Q: What chemical problem does this site on the thioredoxin domain-containing protein from Hymenobacter pose?

A: Greasy helix and strand side chains lie among polar and charged ones, so a binder has to cover the former without stranding the latter. Every structure and outcome here comes from prediction, and no affinity has been measured.

Q: The target sequence is: MRILDTHDEVLRRLTHERQKVFAKFTSDNCPTCEQLTKPFIRLSDDPAFENILFVRLNSEENPVAKQMMQEKVAPFFVSYCQGQLLECDTLFTEEEVKNMILRLRHYMPKAS

The starting nanobody, our working design, is: EVQLVESGGGLVQAGGSLRLSCVASGIDVERSLIAWYRQPPGNERDWVATIIGKKIGYADSVKGRFTVSRDNAKNTLYLQMNSLEPEDTATYYCWDFFNDIWGQGTLVTVSS

Computed backbone of the complex, before any changes:
């Protein structure tokens, strides 16, 4: 398994420890979150994305995740590189999720 | 160094309006998850609003009265507070989730 189920504080630490992080935020009564469960797992196992840390947070247990899920039940996704947000959005399909991951993979971090 | 500085607090009569600023350095507000919290006298900090990317969430107690906006050129977040009530009296803080950095706060006092 290549997905880390985690919490707000651990996610914060991981965004500083790993170059690229892709996070899925879910809620308990979210049909789209459930529909995207298997696609998210399959994408996390894809060798093309081996340098990306995949994480998953449940908003019911995580106050910051809950703030991001406020308006809709569709899962919220965030891509993060070198301590900075690259993208975030509510996504509905496997293709949208894969495209956000691809943009993260292709992102060229700035030299420090 | 990441730093957040709030300003714009003061004394205002009930029904009035006030605009708070949160000036950031060391991060780009556009690439961050930033939230407004407030701490009423003698109470715990309460979540007010969060902005990440184009998404904004509000606590129910302020929805319709408070508006968050972002000026990327000035690297500044604003909290426009309208229809203020004595219960809005608090020290207002901005907070950067990914770096876990708080500003020093700005005091808002709403008199009846």

Both are numbered sequentially, with no antibody scheme. The first trial gives the binder glycine in place of Glu30 and glutamate in place of Leu33. What is predicted for binding?

A: Decline, and a steep one, with no reliable pose. In CDR1, Glu30 only grazes target Leu85, but Leu33 rests on target Val64. A charge beside that greasy residue is probably costly, though glycine may also loosen the loop.

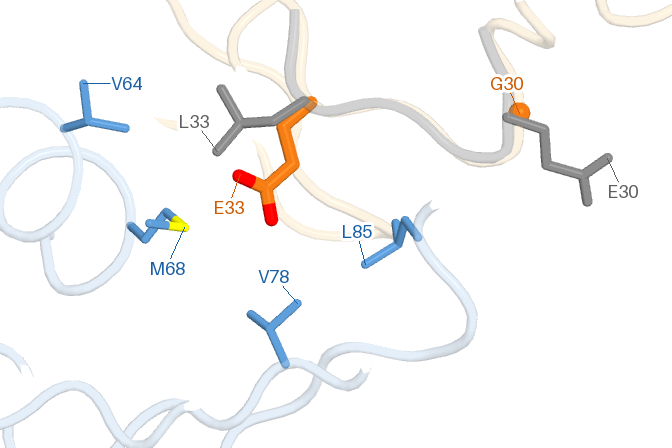
Glutamate in place of Leu33 and glycine in place of Glu30, overlaid on the earlier pose near target Val64 and Leu85, with old side chains gray, new ones orange and target residues blue. Throughout, dashed lines are the polar contacts of just the one model drawn; the discussion ignores those that don't recur across predictions.

Q: What is the net effect of valine in place of Arg31 and glutamine in place of Asp100?

A: A large predicted loss. Arg31 in CDR1 packs against target Gln84 and hydrogen-bonds to the backbone of Leu85, while Asp100 in CDR3 leans on target Arg12. Valine lacks arginine's reach and glutamine drops a complementary charge, but without a dependable pose either explanation is an inference.

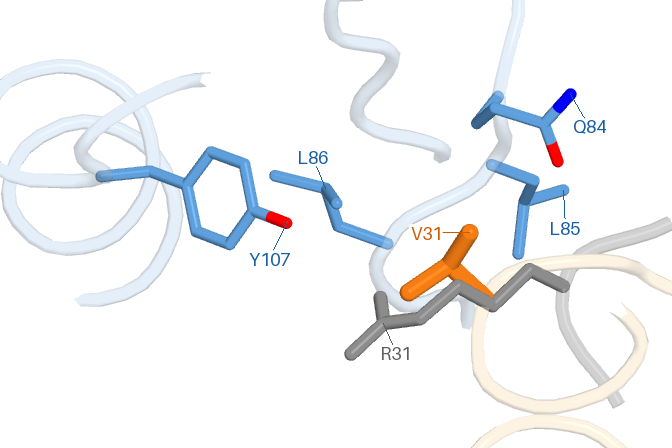
Valine in place of Arg31, near target Gln84, Leu85 and Leu86.

Q: Take arginine in place of Gly57, phenylalanine in place of Tyr58, and serine in place of both Asn99 and Asp100. Does that retain, exceed or fall short of the working design's binding?

A: It is predicted to fall far short, and its placement is uncertain. Gly57 in CDR2 skims target Gln67 and Gln70, where arginine might crowd. Tyr58 bonds to target Gln70 through its backbone, which phenylalanine could also do. The serines shorten side chains beside target His16 and Arg12.

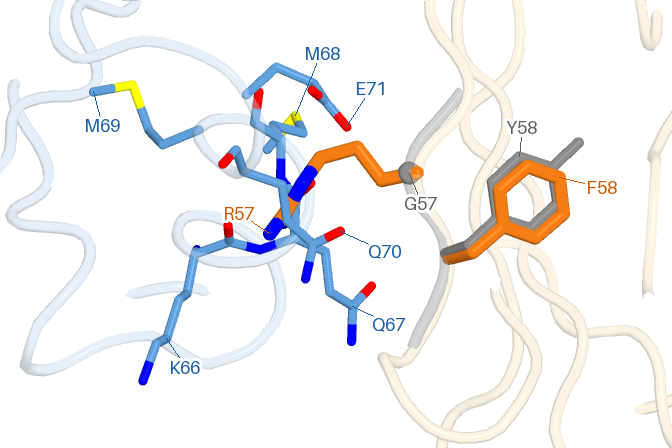
Arginine in place of Gly57 and phenylalanine in place of Tyr58, overlaid on the earlier pose near target Gln67 and Gln70.

Q: Would binding strengthen with leucine in place of Tyr58, phenylalanine in place of Trp95, leucine in place of Phe98 and phenylalanine in place of Asn99?

A: No, it is expected to weaken sharply, with no trustworthy pose. In CDR3, Trp95 covers target Val64, and Phe98 lies against target Thr15 and Tyr80. Smaller side chains may leave gaps there, although the other mutations could contribute.

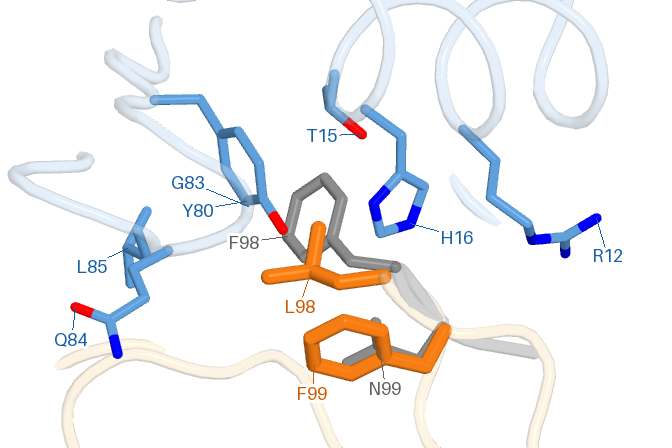
Leucine in place of Phe98 and phenylalanine in place of Asn99, overlaid on the earlier pose near target Thr15, His16 and Tyr80.

Q: So with alanine in place of Arg31 and serine in place of Gly57, does binding go down?

A: Yes, predicted binding drops heavily, and the pose is unresolved. Alanine keeps the backbone that pairs with target Leu85 but offers little to pack against Gln84. Serine's effect near target Gln67 cannot be separated from that.

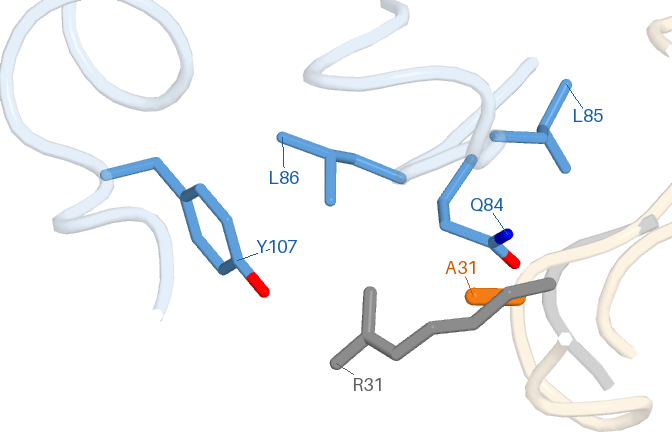
Alanine in place of Arg31, near target Gln84 and Leu85.

Q: Next come leucine in place of Gly53, glycine in place of Tyr58, asparagine in place of Phe98 and glutamate in place of Asp100. Should this bind worse than the working design?

A: Yes, it is predicted to be worse. Leu53 picks up packing on target Glu87, but Gly58 loses the bond to Gln70. Asn98 hydrogen-bonds to target Thr15 and keeps the backbone bond to His16, while giving up the packing on Tyr80. Glu100 forms a salt bridge with target Arg12 but approaches the like-charged Glu9. Binder Leu33 also leaves target Val64, and Trp47 loses its bond to Gln67. New polar contacts, including bonds to the target strand's backbone, apparently fail to repay these losses.

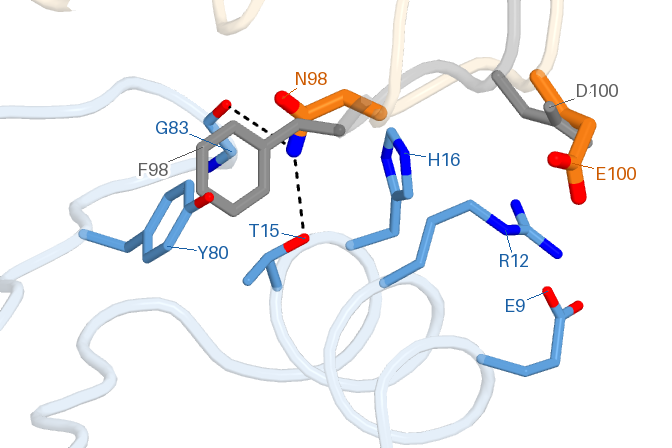
Asparagine in place of Phe98 and glutamate in place of Asp100, near target Glu9, Arg12, Thr15 and Tyr80.

Q: Give me a verdict on lysine in place of Gly53 with histidine in place of Phe97.

A: Decline, predicted to be severe, with no settled pose. Phe97 in CDR3 packs against target Asp8, Arg12 and Val64, and a smaller, more polar ring may suit them less. Lysine also adds bulk and charge where glycine just brushes target Leu85 and Cys88.

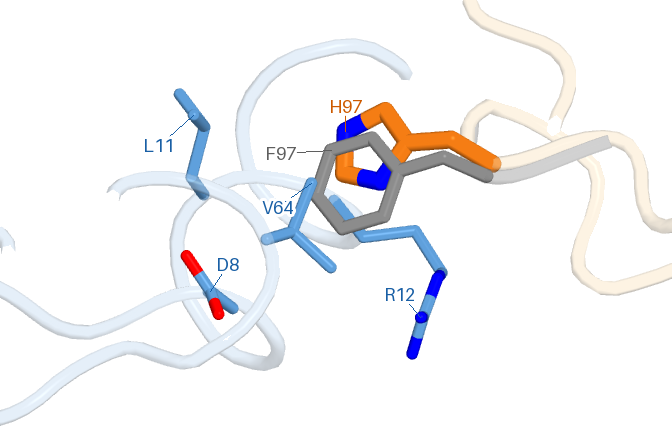
Histidine in place of Phe97, overlaid on the earlier pose near target Asp8, Leu11, Arg12 and Val64.

Q: What is the net result of leucine in place of Ile52, alanine in place of Gly53, leucine in place of Lys55 and tyrosine in place of Trp95?

A: A large loss in predicted binding, with the new contacts unknown. Ile52 in CDR2 nestles among target Met68, Phe76, Val78, Leu85 and Cys88, where leucine's different branching may fit poorly. Lys55 packs on target Phe76 and hydrogen-bonds to Thr90, a bond leucine's side chain cannot make. Tyrosine also offers target Val64 a smaller ring.

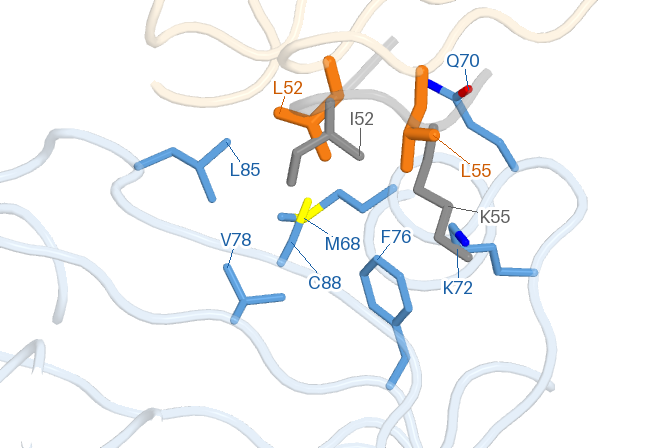
Leucine in place of both Ile52 and Lys55, near target Met68, Phe76, Val78 and Leu85.

Q: Does alanine in place of Arg31 with tyrosine in place of Ile52 match, beat or trail the working design?

A: It trails far behind in predicted binding and finds no convincing pose. Tyrosine may be too bulky and polar for the greasy hollow around target Phe76. However, Ala31 again shortens the side chain beside target Gln84, so tyrosine's share is unknown.

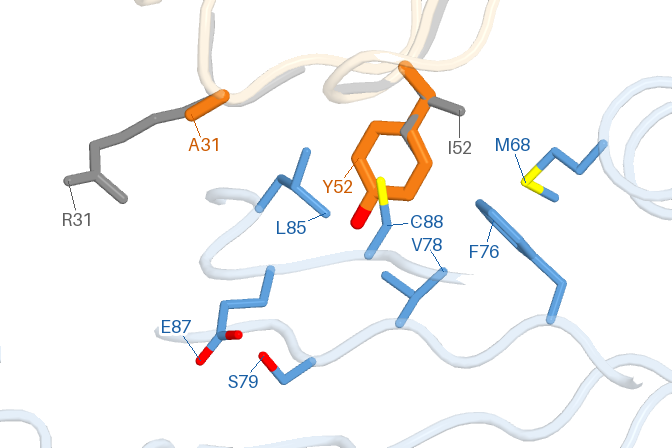
Tyrosine in place of Ile52 and alanine in place of Arg31, overlaid on the earlier pose near target Met68, Phe76 and Leu85.

Q: If the binder carried tryptophan in place of Tyr58 and tyrosine in place of Phe97, would binding get stronger?

A: No, it would be much weaker by prediction, with no firm pose. Tyrosine adds a hydroxyl to the ring near target Val64, possibly without a partner. Tryptophan could keep the backbone bond to target Gln70, so the old contacts explain little here.

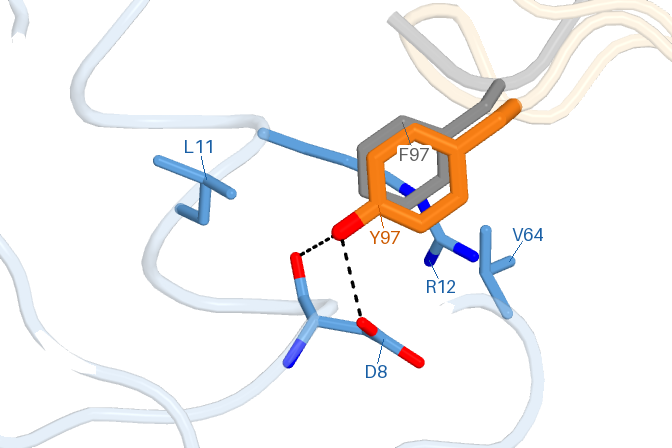
Tyrosine in place of Phe97, near target Asp8, Leu11, Arg12 and Val64.

Q: Does binding fall with aspartate in place of Arg31, glycine in place of Thr50, serine in place of Gly57 and aspartate in place of Tyr58?

A: Yes, the modelled drop is steep and the pose unclear. Glycine removes the hydroxyl of Thr50, which hydrogen-bonds to target Gln67. The aspartates bring short, acidic side chains near target Gln84 and Gln70, and any of these changes could contribute.

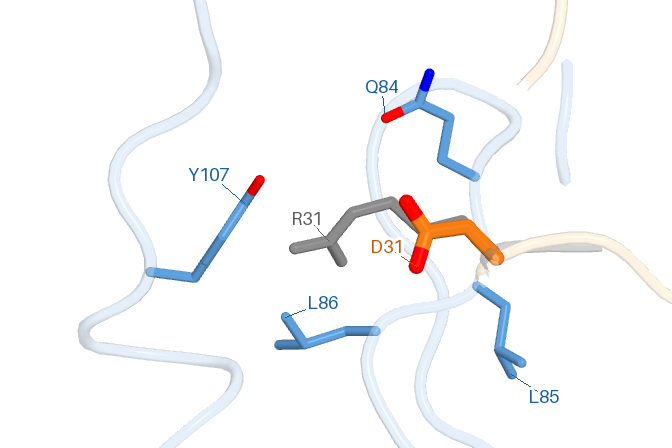
Aspartate in place of Arg31, overlaid on the earlier pose near target Gln84 and Leu85.

Q: Should valine in place of Ile52 with leucine in place of Phe97 bind worse?

A: Yes, far worse in the prediction, which cannot place the binder reliably. Both stay hydrophobic but shrink, one facing target Met68 and Phe76, the other Arg12 and Val64. That suggests greasiness needs the matching size and shape.

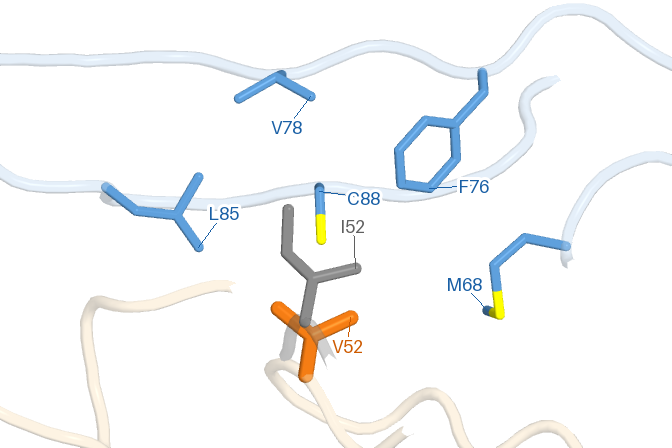
Valine in place of Ile52, near target Met68, Phe76, Val78, Leu85 and Cys88.

Q: What about isoleucine in place of Asp28, histidine in place of Arg31, arginine in place of Lys55 and arginine in place of Asn99?

A: Improvement, as predicted binding goes, and this becomes the working design. Arg55 keeps lysine's contacts with target Phe76 and Thr90 and adds a hydrogen bond to the Met68 backbone. Arg99 reaches the backbone of target Gly83, whereas asparagine only grazed His16. His31 preserves the contacts with target Gln84 and Leu85, and Ile28 remains peripheral. The arginines' long reach to backbone carbonyls plausibly helps, though no mutation is isolated.

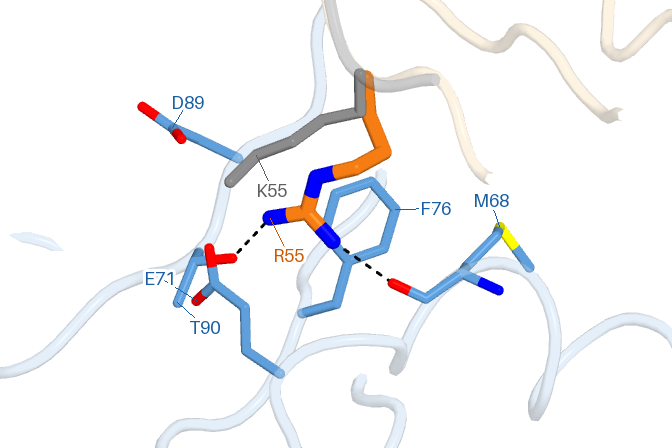
Arginine in place of Lys55, near target Met68, Phe76 and Thr90.

Q: From there, what is the net effect of serine in place of Arg55 and leucine in place of Phe98?

A: A heavy net loss is predicted, with no credible pose. Serine is probably too short to span target Met68, Phe76 and Thr90, and leucine removes the aromatic ring against target Thr15 and Tyr80.

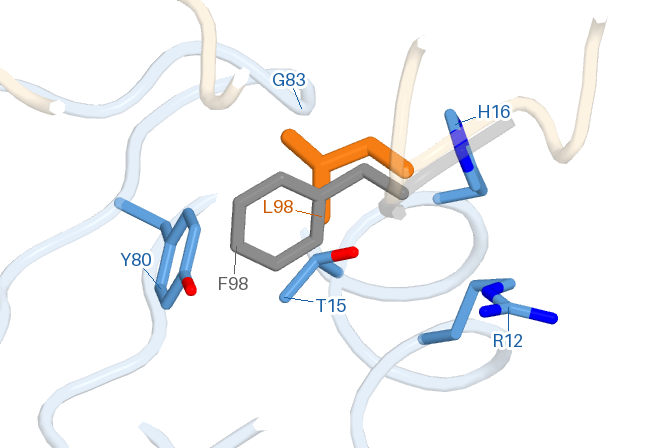
Leucine in place of Phe98, near target Thr15, His16 and Tyr80.

Q: Does threonine in place of both Ser32 and Gly57 retain, exceed or fall short of the working design's binding?

A: It exceeds it in the prediction and is carried forward. Thr32, like serine, hardly meets target Leu85. Thr57 turns a glancing contact into packing on target Gln67 and Gln70 and a hydrogen bond to the Gln67 backbone. That likely outweighs binder His31 losing one bond to target Leu85 and Leu33 slipping off Val64. Serine at 57 appeared only in losing combinations, so threonine's methyl may matter, or the accompanying mutations may explain those results.

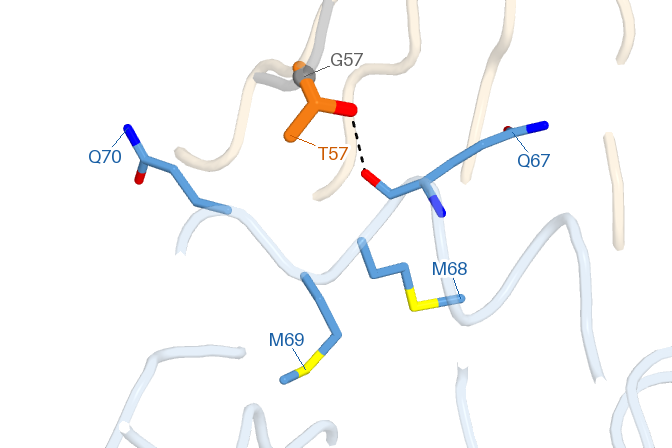
Threonine in place of Gly57, near target Gln67 and Gln70.

Q: Would tryptophan in place of Leu33 and asparagine in place of Asp100 strengthen binding?

A: Yes, it is predicted to get stronger, and this is now the working design. Leu33 by this point packs on target Met68, whereas tryptophan spreads across Phe25, Val64, Ala65 and Met68. Asn100 still leans on target Arg12 but gives up the salt bridge aspartate makes in the preceding design. Binder Trp47 and Thr50 lose hydrogen bonds to target Gln67, and Arg55 its bond to Met68, though all gain packing. Broader hydrophobic burial seems to outweigh the polar losses.

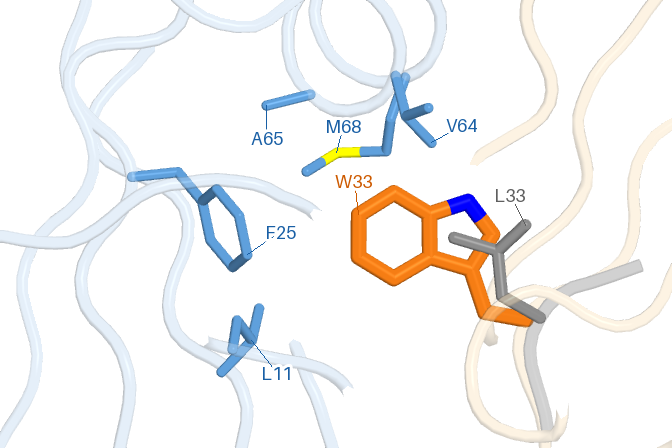
Tryptophan in place of Leu33, near target Phe25, Val64, Ala65 and Met68.

Q: And with tryptophan in place of Phe97 and isoleucine in place of Phe98, does binding go down?

A: Yes, predicted binding drops a long way. Trp97 touches the same target residues as phenylalanine. Ile98 keeps target His16 and Tyr80 but loses Thr15. Elsewhere contacts shuffle, with binder Lys54 gaining a salt bridge to target Asp89 and Ile52 trading Cys88 for Val78. These modest shifts do not explain so large a decline.

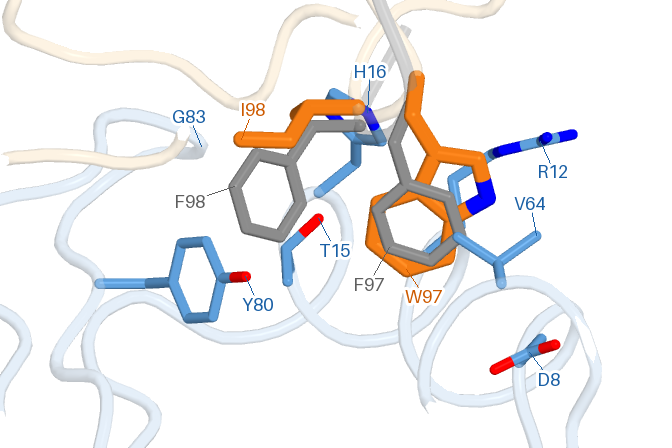
Tryptophan in place of Phe97 and isoleucine in place of Phe98, near target Arg12, Thr15, Val64 and Tyr80.

Q: Which design is best overall?

A: The one carrying Ile28, His31, Thr32, Trp33, Arg55, Thr57, Arg99 and Asn100. It is predicted to bind far better than the start, with a confidently modelled interface.

Its sequence is: EVQLVESGGGLVQAGGSLRLSCVASGIIVEHTWIAWYRQPPGNERDWVATIIGKRITYADSVKGRFTVSRDNAKNTLYLQMNSLEPEDTATYYCWDFFRNIWGQGTLVTVSS

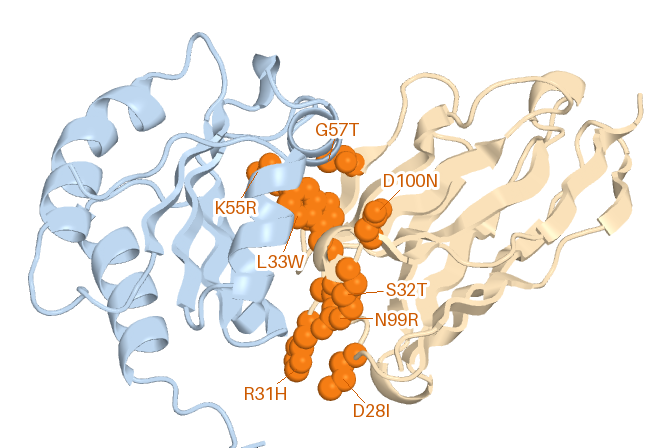
The whole final complex, with the target pale blue, the binder pale orange and side chains that differ from the start as orange spheres.

Q: What does this target want from a binder?

A: The predictions favor well-fitted hydrophobic side chains at the center: a broad ring at binder position 33 over target Phe25, Val64 and Met68, isoleucine at 52 against Phe76 and Leu85, Trp95 on Val64, and phenylalanines at 97 and 98 against Arg12 and Tyr80.

Around these, they favor histidine or arginine at 31 beside target Gln84, threonine at 57 by Gln67, and long arginines at 55 and 99 that reach the target backbone. The framework contributes too, with Tyr37 and Trp47 meeting target Gln67 and Lys63 pairing with Glu71.

They disfavor charge at 33, short side chains at 31 or 55, replacements at 52, 95, 97 or 98, and trading packing for polar bonds. Because the mutations always come in groups, each preference remains an inference.